The target is the DUF5082 domain-containing protein from Streptococcus.

Target sequence: MGKKEIAGRIAYYEGQTAVVAGKIAALEAARQTLQGTDTSVEYTLESHETIKATHHLAGTPYLEMTNAEEDIVSQMEKYFQDQKDFFLEEIASKLSHYNLTLDSYSRSLTSLRNSLALAE

Starting minibinder sequence: RRPRHFNLDDSDRERSWGRILRGYGPAGRARAAAARRSARSLASALKEAVDALDVEISERDRRNLEYIISQ

Modelled complex:
Amino acid sequence: MGKKEIAGRIAYYEGQTAVVAGKIAALEAARQTLQGTDTSVEYTLESHETIKATHHLAGTPYLEMTNAEEDIVSQMEKYFQDQKDFFLEEIASKLSHYNLTLDSYSRSLTSLRNSLALAE
Amino acid sequence: RRPRHFNLDDSDRERSWGRILRGYGPAGRARAAAARRSARSLASALKEAVDALDVEISERDRRNLEYIISQ
């Protein structure tokens, strides 16, 4: 492999190292934002006593309506948490892959730089 | 090999929940509004993750995410 070809490969891997490092930084930022995101729905806006008095709701029909609403909100919270967990897992997987890619590029660069030093 | 597919078909589900909750009168409307706020916060974080993952998502899923963010 000639000196010019070796230098071209070095430039390629240096460029790709910078690209992958940028992707890692973006994934780490996204993970931090997502980890800090609350998936709870703030659904209690009035006391049950206020709602009963304001809307003339009483007894078993009110309880059944309240339970139905709470079940819907709980389903929404579960869905939100499932999406958060899925993307955090994908981010972790991608970070692991990119870090291995950086290790591979580092080894290739070391080998190419040694070869360049020996080329005439 | 682990198959992973995005499923962002939640704009339709979120609209359904909103419609159902609004049927319970003023309390239902307030709960639907709270759900939209929580969904918007999560959708913004998810959009950052999708962009950083550089993954292909369906046009439908992209539209659903943008819809949630705009609420």

Every structure and change in binding described here comes from computation, and none has been measured.

What does p.Arg13Phe do to the starting design, where Arg13, in the binder's first helix, has no lasting contact with the target?

Prediction: Predicted affinity is about the same, so the starting design remains the running best. Phe13 rests against target Met76. Elsewhere, binder Arg1 gains a salt bridge to target Glu90, while binder Ser38 loses a hydrogen bond to the backbone of target Ser40. The gains and losses may cancel.

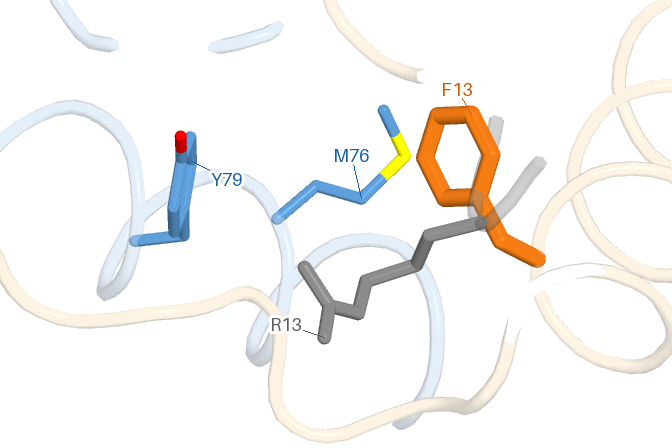
Close-up of p.Arg13Phe, with the old side chain gray, the new one orange, and target Met76 and Tyr79 blue. Throughout, dashed lines are the polar contacts of just the one model drawn; the text counts only contacts that most of the models share.

How do p.Arg4Lys and p.Ile20Val fare together, given that the binder's loop residue Arg4 lies against target Phe86 and its first-helix Ile20 against target Ile72?

Prediction: The mutant is a comparable predicted binder and is set aside. Lys4 only grazes target Phe86, and Val20 still reaches target Ile72. Both replacements preserve the character of the side chain, one positive and one hydrophobic, which probably explains the tolerance.

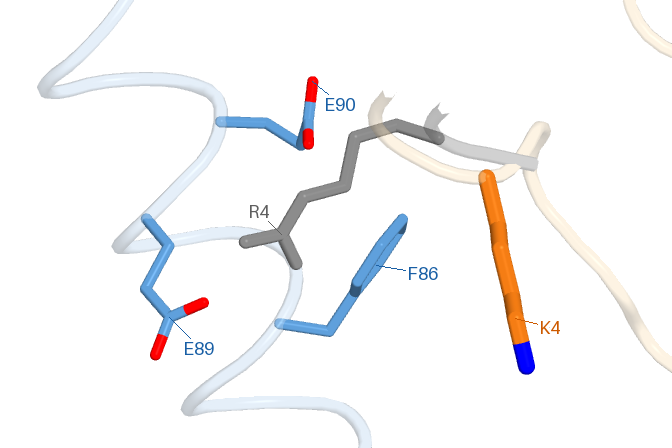
The p.Arg4Lys replacement beside target Phe86, Glu89 and Glu90.

What follows from p.Arg31Leu in the binder's second helix, where Arg31 touches target Tyr43 and forms a salt bridge with target Glu69?

Prediction: There is little change in predicted affinity, and Arg31 stays. Leu31 cannot form the salt bridge, but it touches both target residues and adds Val73. Nonpolar contact may compensate for the charge pair, whose value is often modest when water competes for it.

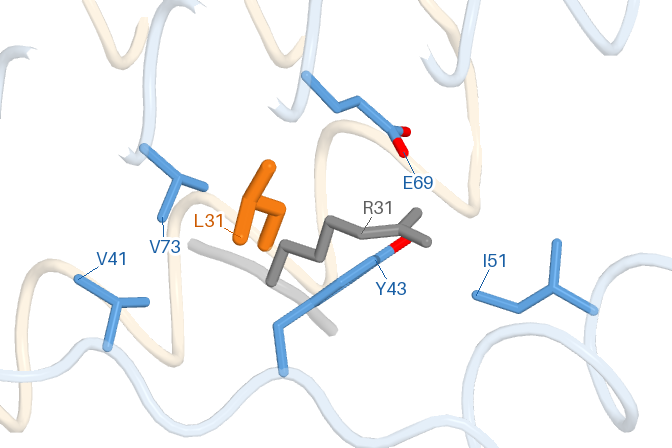
The p.Arg31Leu replacement with target Val41, Tyr43, Ile51, Glu69 and Val73.

What is the effect of p.Asp9Leu, in the loop before the binder's first helix, where Asp9 has no steady partner on the target?

Prediction: Predicted affinity is far higher, and this mutant becomes the running best. Leu9 nestles against target Tyr79, Phe80 and Gln83, and its backbone hydrogen-bonds to that glutamine. Binder Asn7 also gains hydrogen bonds to target Gln83. Leucine likely suits this aromatic patch because it can be buried without the cost of stripping water from a charge, and it may hold the neighboring loop in place.

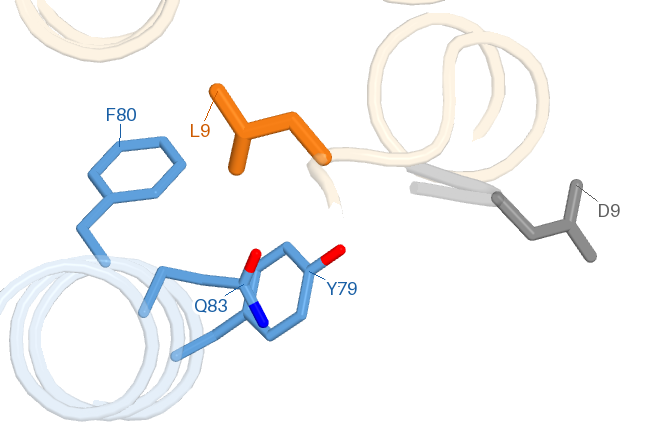
The p.Asp9Leu replacement with target Tyr79, Phe80 and Gln83, the old binder laid onto the new pose.

With Leu9 carried forward, what comes of p.Arg4Tyr and p.Arg31Met? In the running best, loop residue Arg4 pairs with target Glu90, while helical Arg31 forms salt bridges with target Glu69 and Glu70, hydrogen-bonds to Tyr43 and touches Val73.

Prediction: Predicted affinity holds roughly level, and neither replacement is kept. Tyr4 meets target Phe86 and Phe87 and hydrogen-bonds to Glu90, while Met31 lies along target Tyr43, Glu69 and Val73. The added aromatic contact may offset the loss of the salt bridges and of binder Asn7's hydrogen bonds to target Gln83.

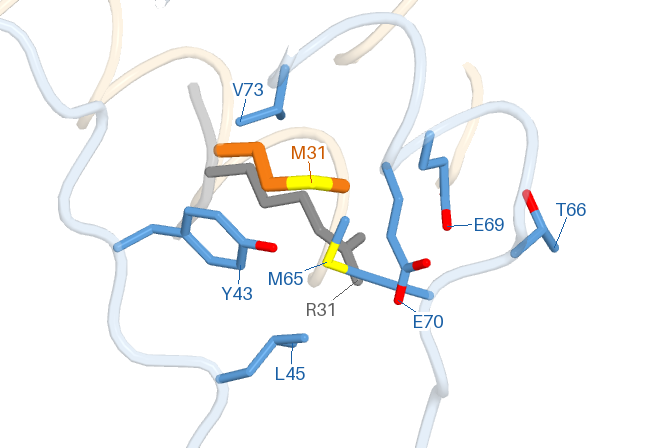
The p.Arg31Met replacement among target residues including Tyr43, Glu69, Glu70 and Val73.

How does the binder's loop respond to p.Phe6Asp and p.Leu9Glu, where Phe6 contacts target Phe86 and Phe87, and Leu9 contacts target Tyr79, Phe80 and Gln83?

Prediction: This is a far poorer predicted binder, and the running best stands. Neither Asp6 nor Glu9 keeps a steady contact, the loop loses hydrogen bonds to target Tyr79 and Gln83, and the binder shifts position. Carboxylates probably favor water over this aromatic surface, though the two effects cannot be separated.

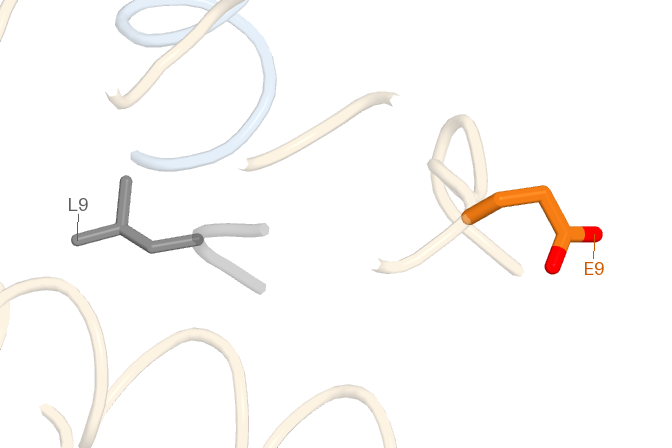
The p.Leu9Glu replacement, with the old binder laid onto the new pose and no target residue drawn.

What happens with p.Asn7Ala and p.Leu42Phe, when the binder's loop residue Asn7 hydrogen-bonds to target Gln83 and its second-helix Leu42 sits against target Thr37, Phe80 and Lys84?

Prediction: Predicted affinity is lower, so both are dropped. The backbone of Ala7 bonds to target Tyr79, but binder positions 7 and 9 lose their hydrogen bonds to target Gln83. Phe42 keeps the leucine's partners and adds target Leu34, Thr39 and Gln83. A looser loop or crowding by the larger ring could outweigh that wider contact.

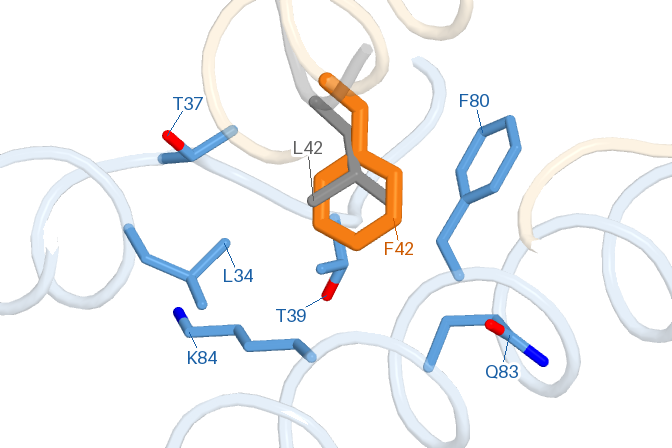
The p.Leu42Phe replacement with target Leu34, Thr37, Thr39, Phe80, Gln83 and Lys84.

What do p.Ala34Gly and p.Ala52Gly do in the binder's second helix, where Ala34 touches target Val41 and Tyr43, and Ala52 touches target Ala26 and Leu27?

Prediction: The mutant has much lower predicted affinity and is not retained. Gly34 merely brushes target Glu42, Gly52 has no stable partner, and the binder sits differently on the target. Glycine removes the contacting methyl groups and tends to destabilize helices, so both fit and shape may suffer.

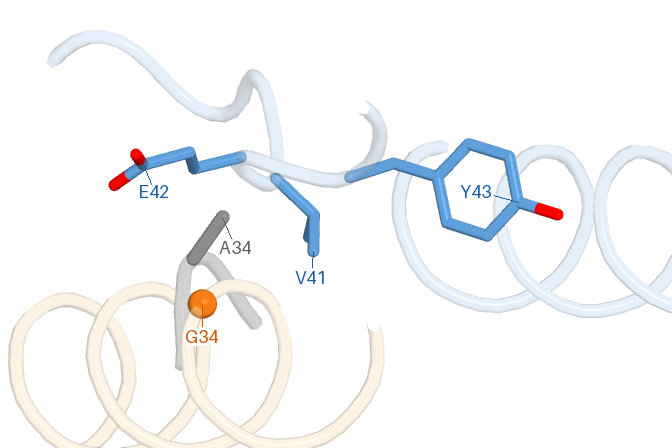
The p.Ala34Gly replacement beside target Val41, Glu42 and Tyr43.

How does a mutant with p.Leu8Ala and p.Leu21Ala compare? Binder Leu8, in the loop, touches target Phe87 and makes a backbone hydrogen bond to target Tyr79, while binder Leu21, in the first helix, contacts target Glu69 and Ile72.

Prediction: It is a poorer predicted binder than the running best, and both leucines stay. Ala8 keeps the backbone bond but no longer reaches target Phe87, and Ala21 makes no persistent contact. Neighboring loop residues also lose hydrogen bonds. Alanine is probably too short at one or both sites.

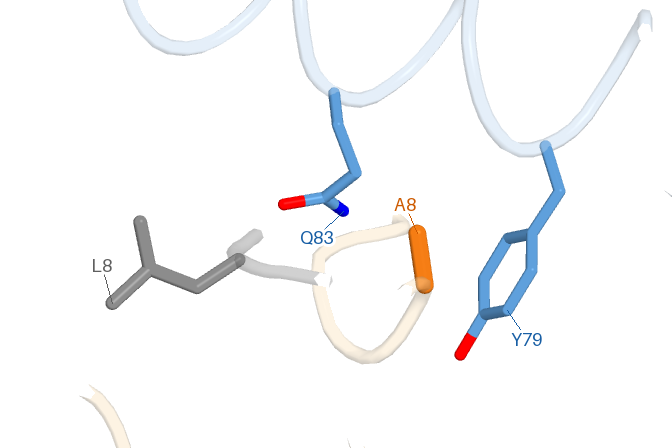
The p.Leu8Ala replacement with target Tyr79 and Gln83, the old binder laid onto the new pose.

What about p.Leu46Lys and p.Leu53Phe in the binder's second helix, where Leu46 meets target Leu34 and Phe87, and Leu53 lies among target Leu27, Phe87, Glu90, Ile91 and Lys94?

Prediction: The pair lowers predicted affinity and is left behind. Lys46 keeps target Phe87 and hydrogen-bonds to Gln83 but gives up Leu34, while Phe53 has the same partners as before. The binder's loop loses hydrogen bonds to target Gln83 and Tyr79. Lysine may be costly in these hydrophobic surroundings or compete with the loop, and the phenylalanine may fit less comfortably.

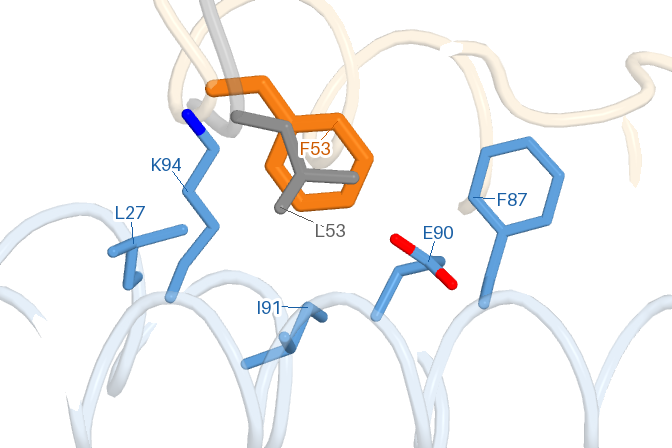
The p.Leu53Phe replacement with target Leu27, Phe87, Glu90, Ile91 and Lys94.

What results from p.Ile20Gln and p.Leu46Ile, one in each binder helix, where Ile20 touches target Ile72 and Leu46 touches target Leu34 and Phe87?

Prediction: The mutant is a better predicted binder, and both replacements enter the running best. Gln20 still meets target Ile72, and Ile46 keeps only target Phe87. Target Tyr43 gains contact with binder Ala30 but loses its hydrogen bond to binder Arg31. These contacts do not explain the gain, and neither replacement can be credited alone.

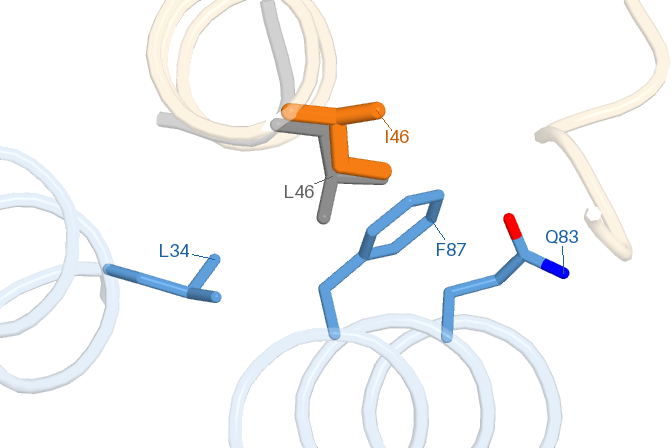
The p.Leu46Ile replacement beside target Leu34, Gln83 and Phe87.

On that background, how do p.Glu14Val and p.Ser38Thr perform? Binder Glu14, in the first helix, has no regular target contact, while Ser38, in the second, touches target Phe80 and hydrogen-bonds to the backbone of target Ser40.

Prediction: Higher predicted affinity makes this mutant the running best. Val14 skims target Phe80, and Thr38 preserves the serine's interactions while adding target Thr39. Binder Arg31 regains its hydrogen bond to target Tyr43. Threonine's extra methyl group may improve the fit, and removing a charge near the aromatic patch may also help.

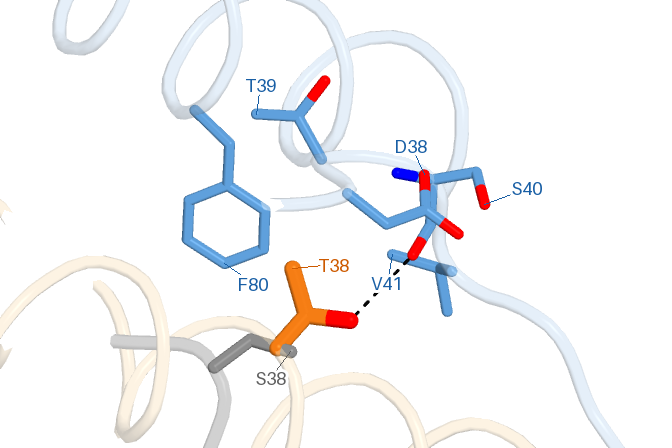
The p.Ser38Thr replacement with target Asp38, Thr39, Ser40, Val41 and Phe80.

What changes with p.Trp17Arg and p.Thr38Ile? Binder Trp17, in the first helix, spans target Ile72, Gln75, Met76 and Tyr79, and binder Thr38 contacts target Thr39, Phe80 and the Ser40 backbone.

Prediction: Predicted affinity is similar, leaving the running best as it is. Arg17 loses target Tyr79 but keeps Ile72 and Met76 and hydrogen-bonds to Gln75. Ile38 has no hydroxyl to bond with the target backbone, yet it extends to target Val41 and Thr44. Each site seems to trade one interaction for another.

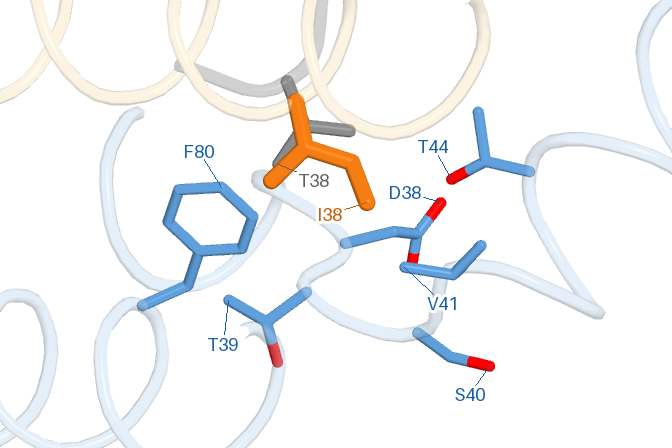
The p.Thr38Ile replacement among target residues including Thr39, Ser40, Val41, Thr44 and Phe80.

What if p.Thr38Ile comes with p.His5Phe instead, altering both the threonine bonded to target Ser40 and a binder loop histidine with no settled contact?

Prediction: The mutant is about an equal predicted binder and is not adopted. Phe5 lies against target Phe86, Phe87 and Glu90, and Ile38 again swaps its hydrogen bond for broader contact. Binder Phe6, however, loses target Phe86, so the new ring may partly take over its neighbor's role.

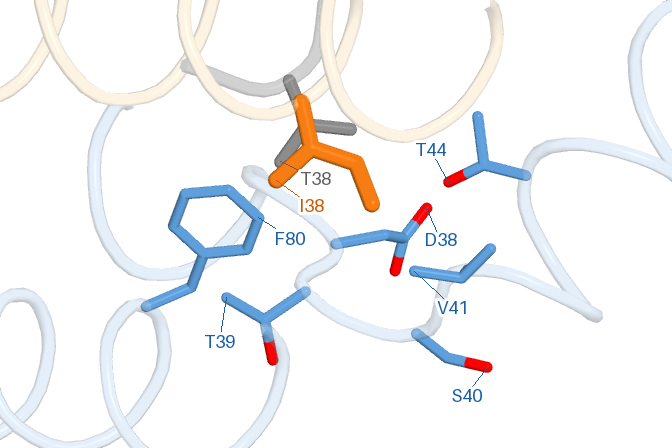
The p.Thr38Ile replacement in this mutant, with target Asp38, Thr39, Ser40, Val41, Thr44 and Phe80.

Where do p.Leu8Phe and p.Trp17Asn lead, given that the binder's loop residue Leu8 touches target Phe87 and its helical Trp17 covers target Ile72, Gln75, Met76 and Tyr79?

Prediction: Predicted affinity hardly moves, and the running best is unchanged. Phe8 still meets target Phe87, whereas Asn17 reaches only target Met76. The contacts do not show why so much loss is tolerated. The tryptophan may matter less than its size suggests, or Phe8 may compensate.

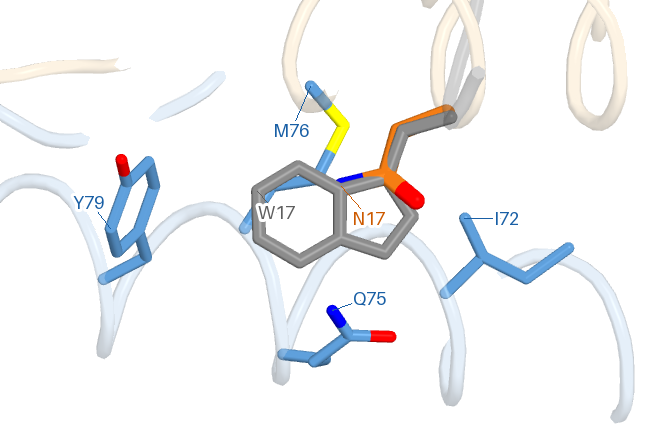
The p.Trp17Asn replacement with target Ile72, Gln75, Met76 and Tyr79.

How do p.Trp17Met and p.Ala49Tyr combine, with binder Trp17 covering that same stretch and binder Ala49, in the second helix, touching target Phe87?

Prediction: They give a poorer predicted binder, and neither is kept. Met17 contacts only target Met76. Tyr49 reaches target Leu27, Ala30, Phe87, Ile91 and Lys94 and hydrogen-bonds to Glu90, but binder Val50 and Leu53 both lose target Phe87. Since other mutants tolerate losing Trp17, crowding by the tyrosine is a plausible cause, though it is not tested alone.

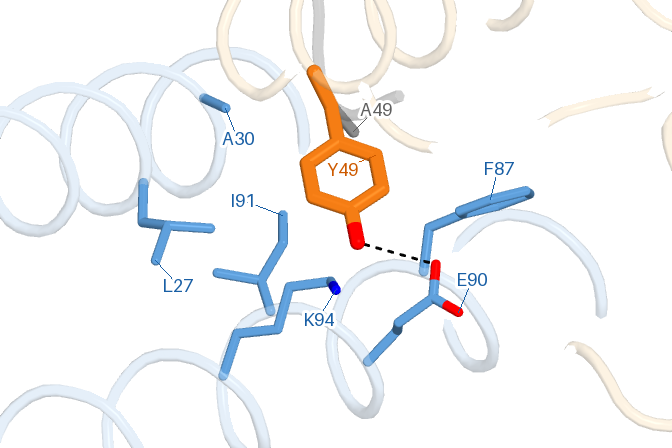
The p.Ala49Tyr replacement with target Leu27, Ala30, Phe87, Glu90, Ile91 and Lys94.

The best design overall carries p.Asp9Leu, p.Glu14Val, p.Ile20Gln, p.Ser38Thr and p.Leu46Ile. Its predicted affinity is far higher than that of the starting design, and its interface is modelled with confidence.

Final sequence: RRPRHFNLLDSDRVRSWGRQLRGYGPAGRARAAAARRTARSLASAIKEAVDALDVEISERDRRNLEYIISQ

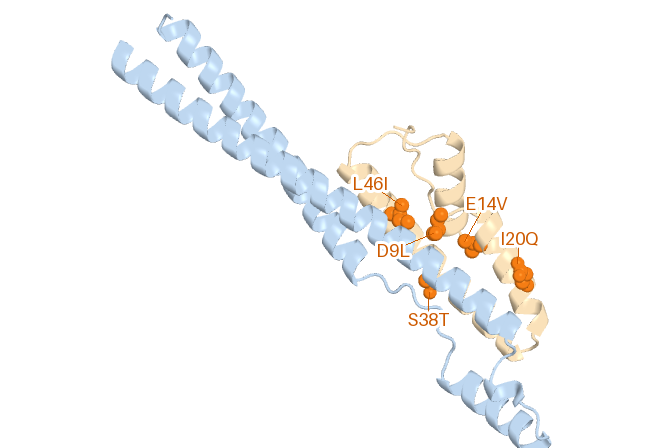
The whole final complex, with the target pale blue, the binder pale orange and side chains that differ from the start as orange spheres.

What does this target want from a binder?

The predictions favor hydrophobic cover for target Tyr79, Phe80, Phe86 and Phe87. The clearest evidence is for leucine at binder position 9, accompanied by Phe6, Leu8 and loop hydrogen bonds to target Tyr79 and Gln83.

Along the binder's second helix, the favored design has alanines at 34, 49 and 52, threonine at 38, and aliphatic side chains in Leu42, Ile46 and Leu53. In its first helix, Leu21 meets target Ile72, while Val14 and Gln20 are supported only together with Thr38 and Ile46, respectively. Binder positions 4 and 31 accept varied side chains, as does 17 in some combinations.

The predictions argue against acidic residues at binder positions 6 and 9, glycines at 34 and 52, and alanines at 8 and 21. Mutants with aromatic rings at 42, 49 or 53 also have lower predicted affinity, although their companions Ala7, Met17 and Lys46 may share the responsibility. A side chain that reaches more of the target appears to offer little when its neighbors lose their own contacts.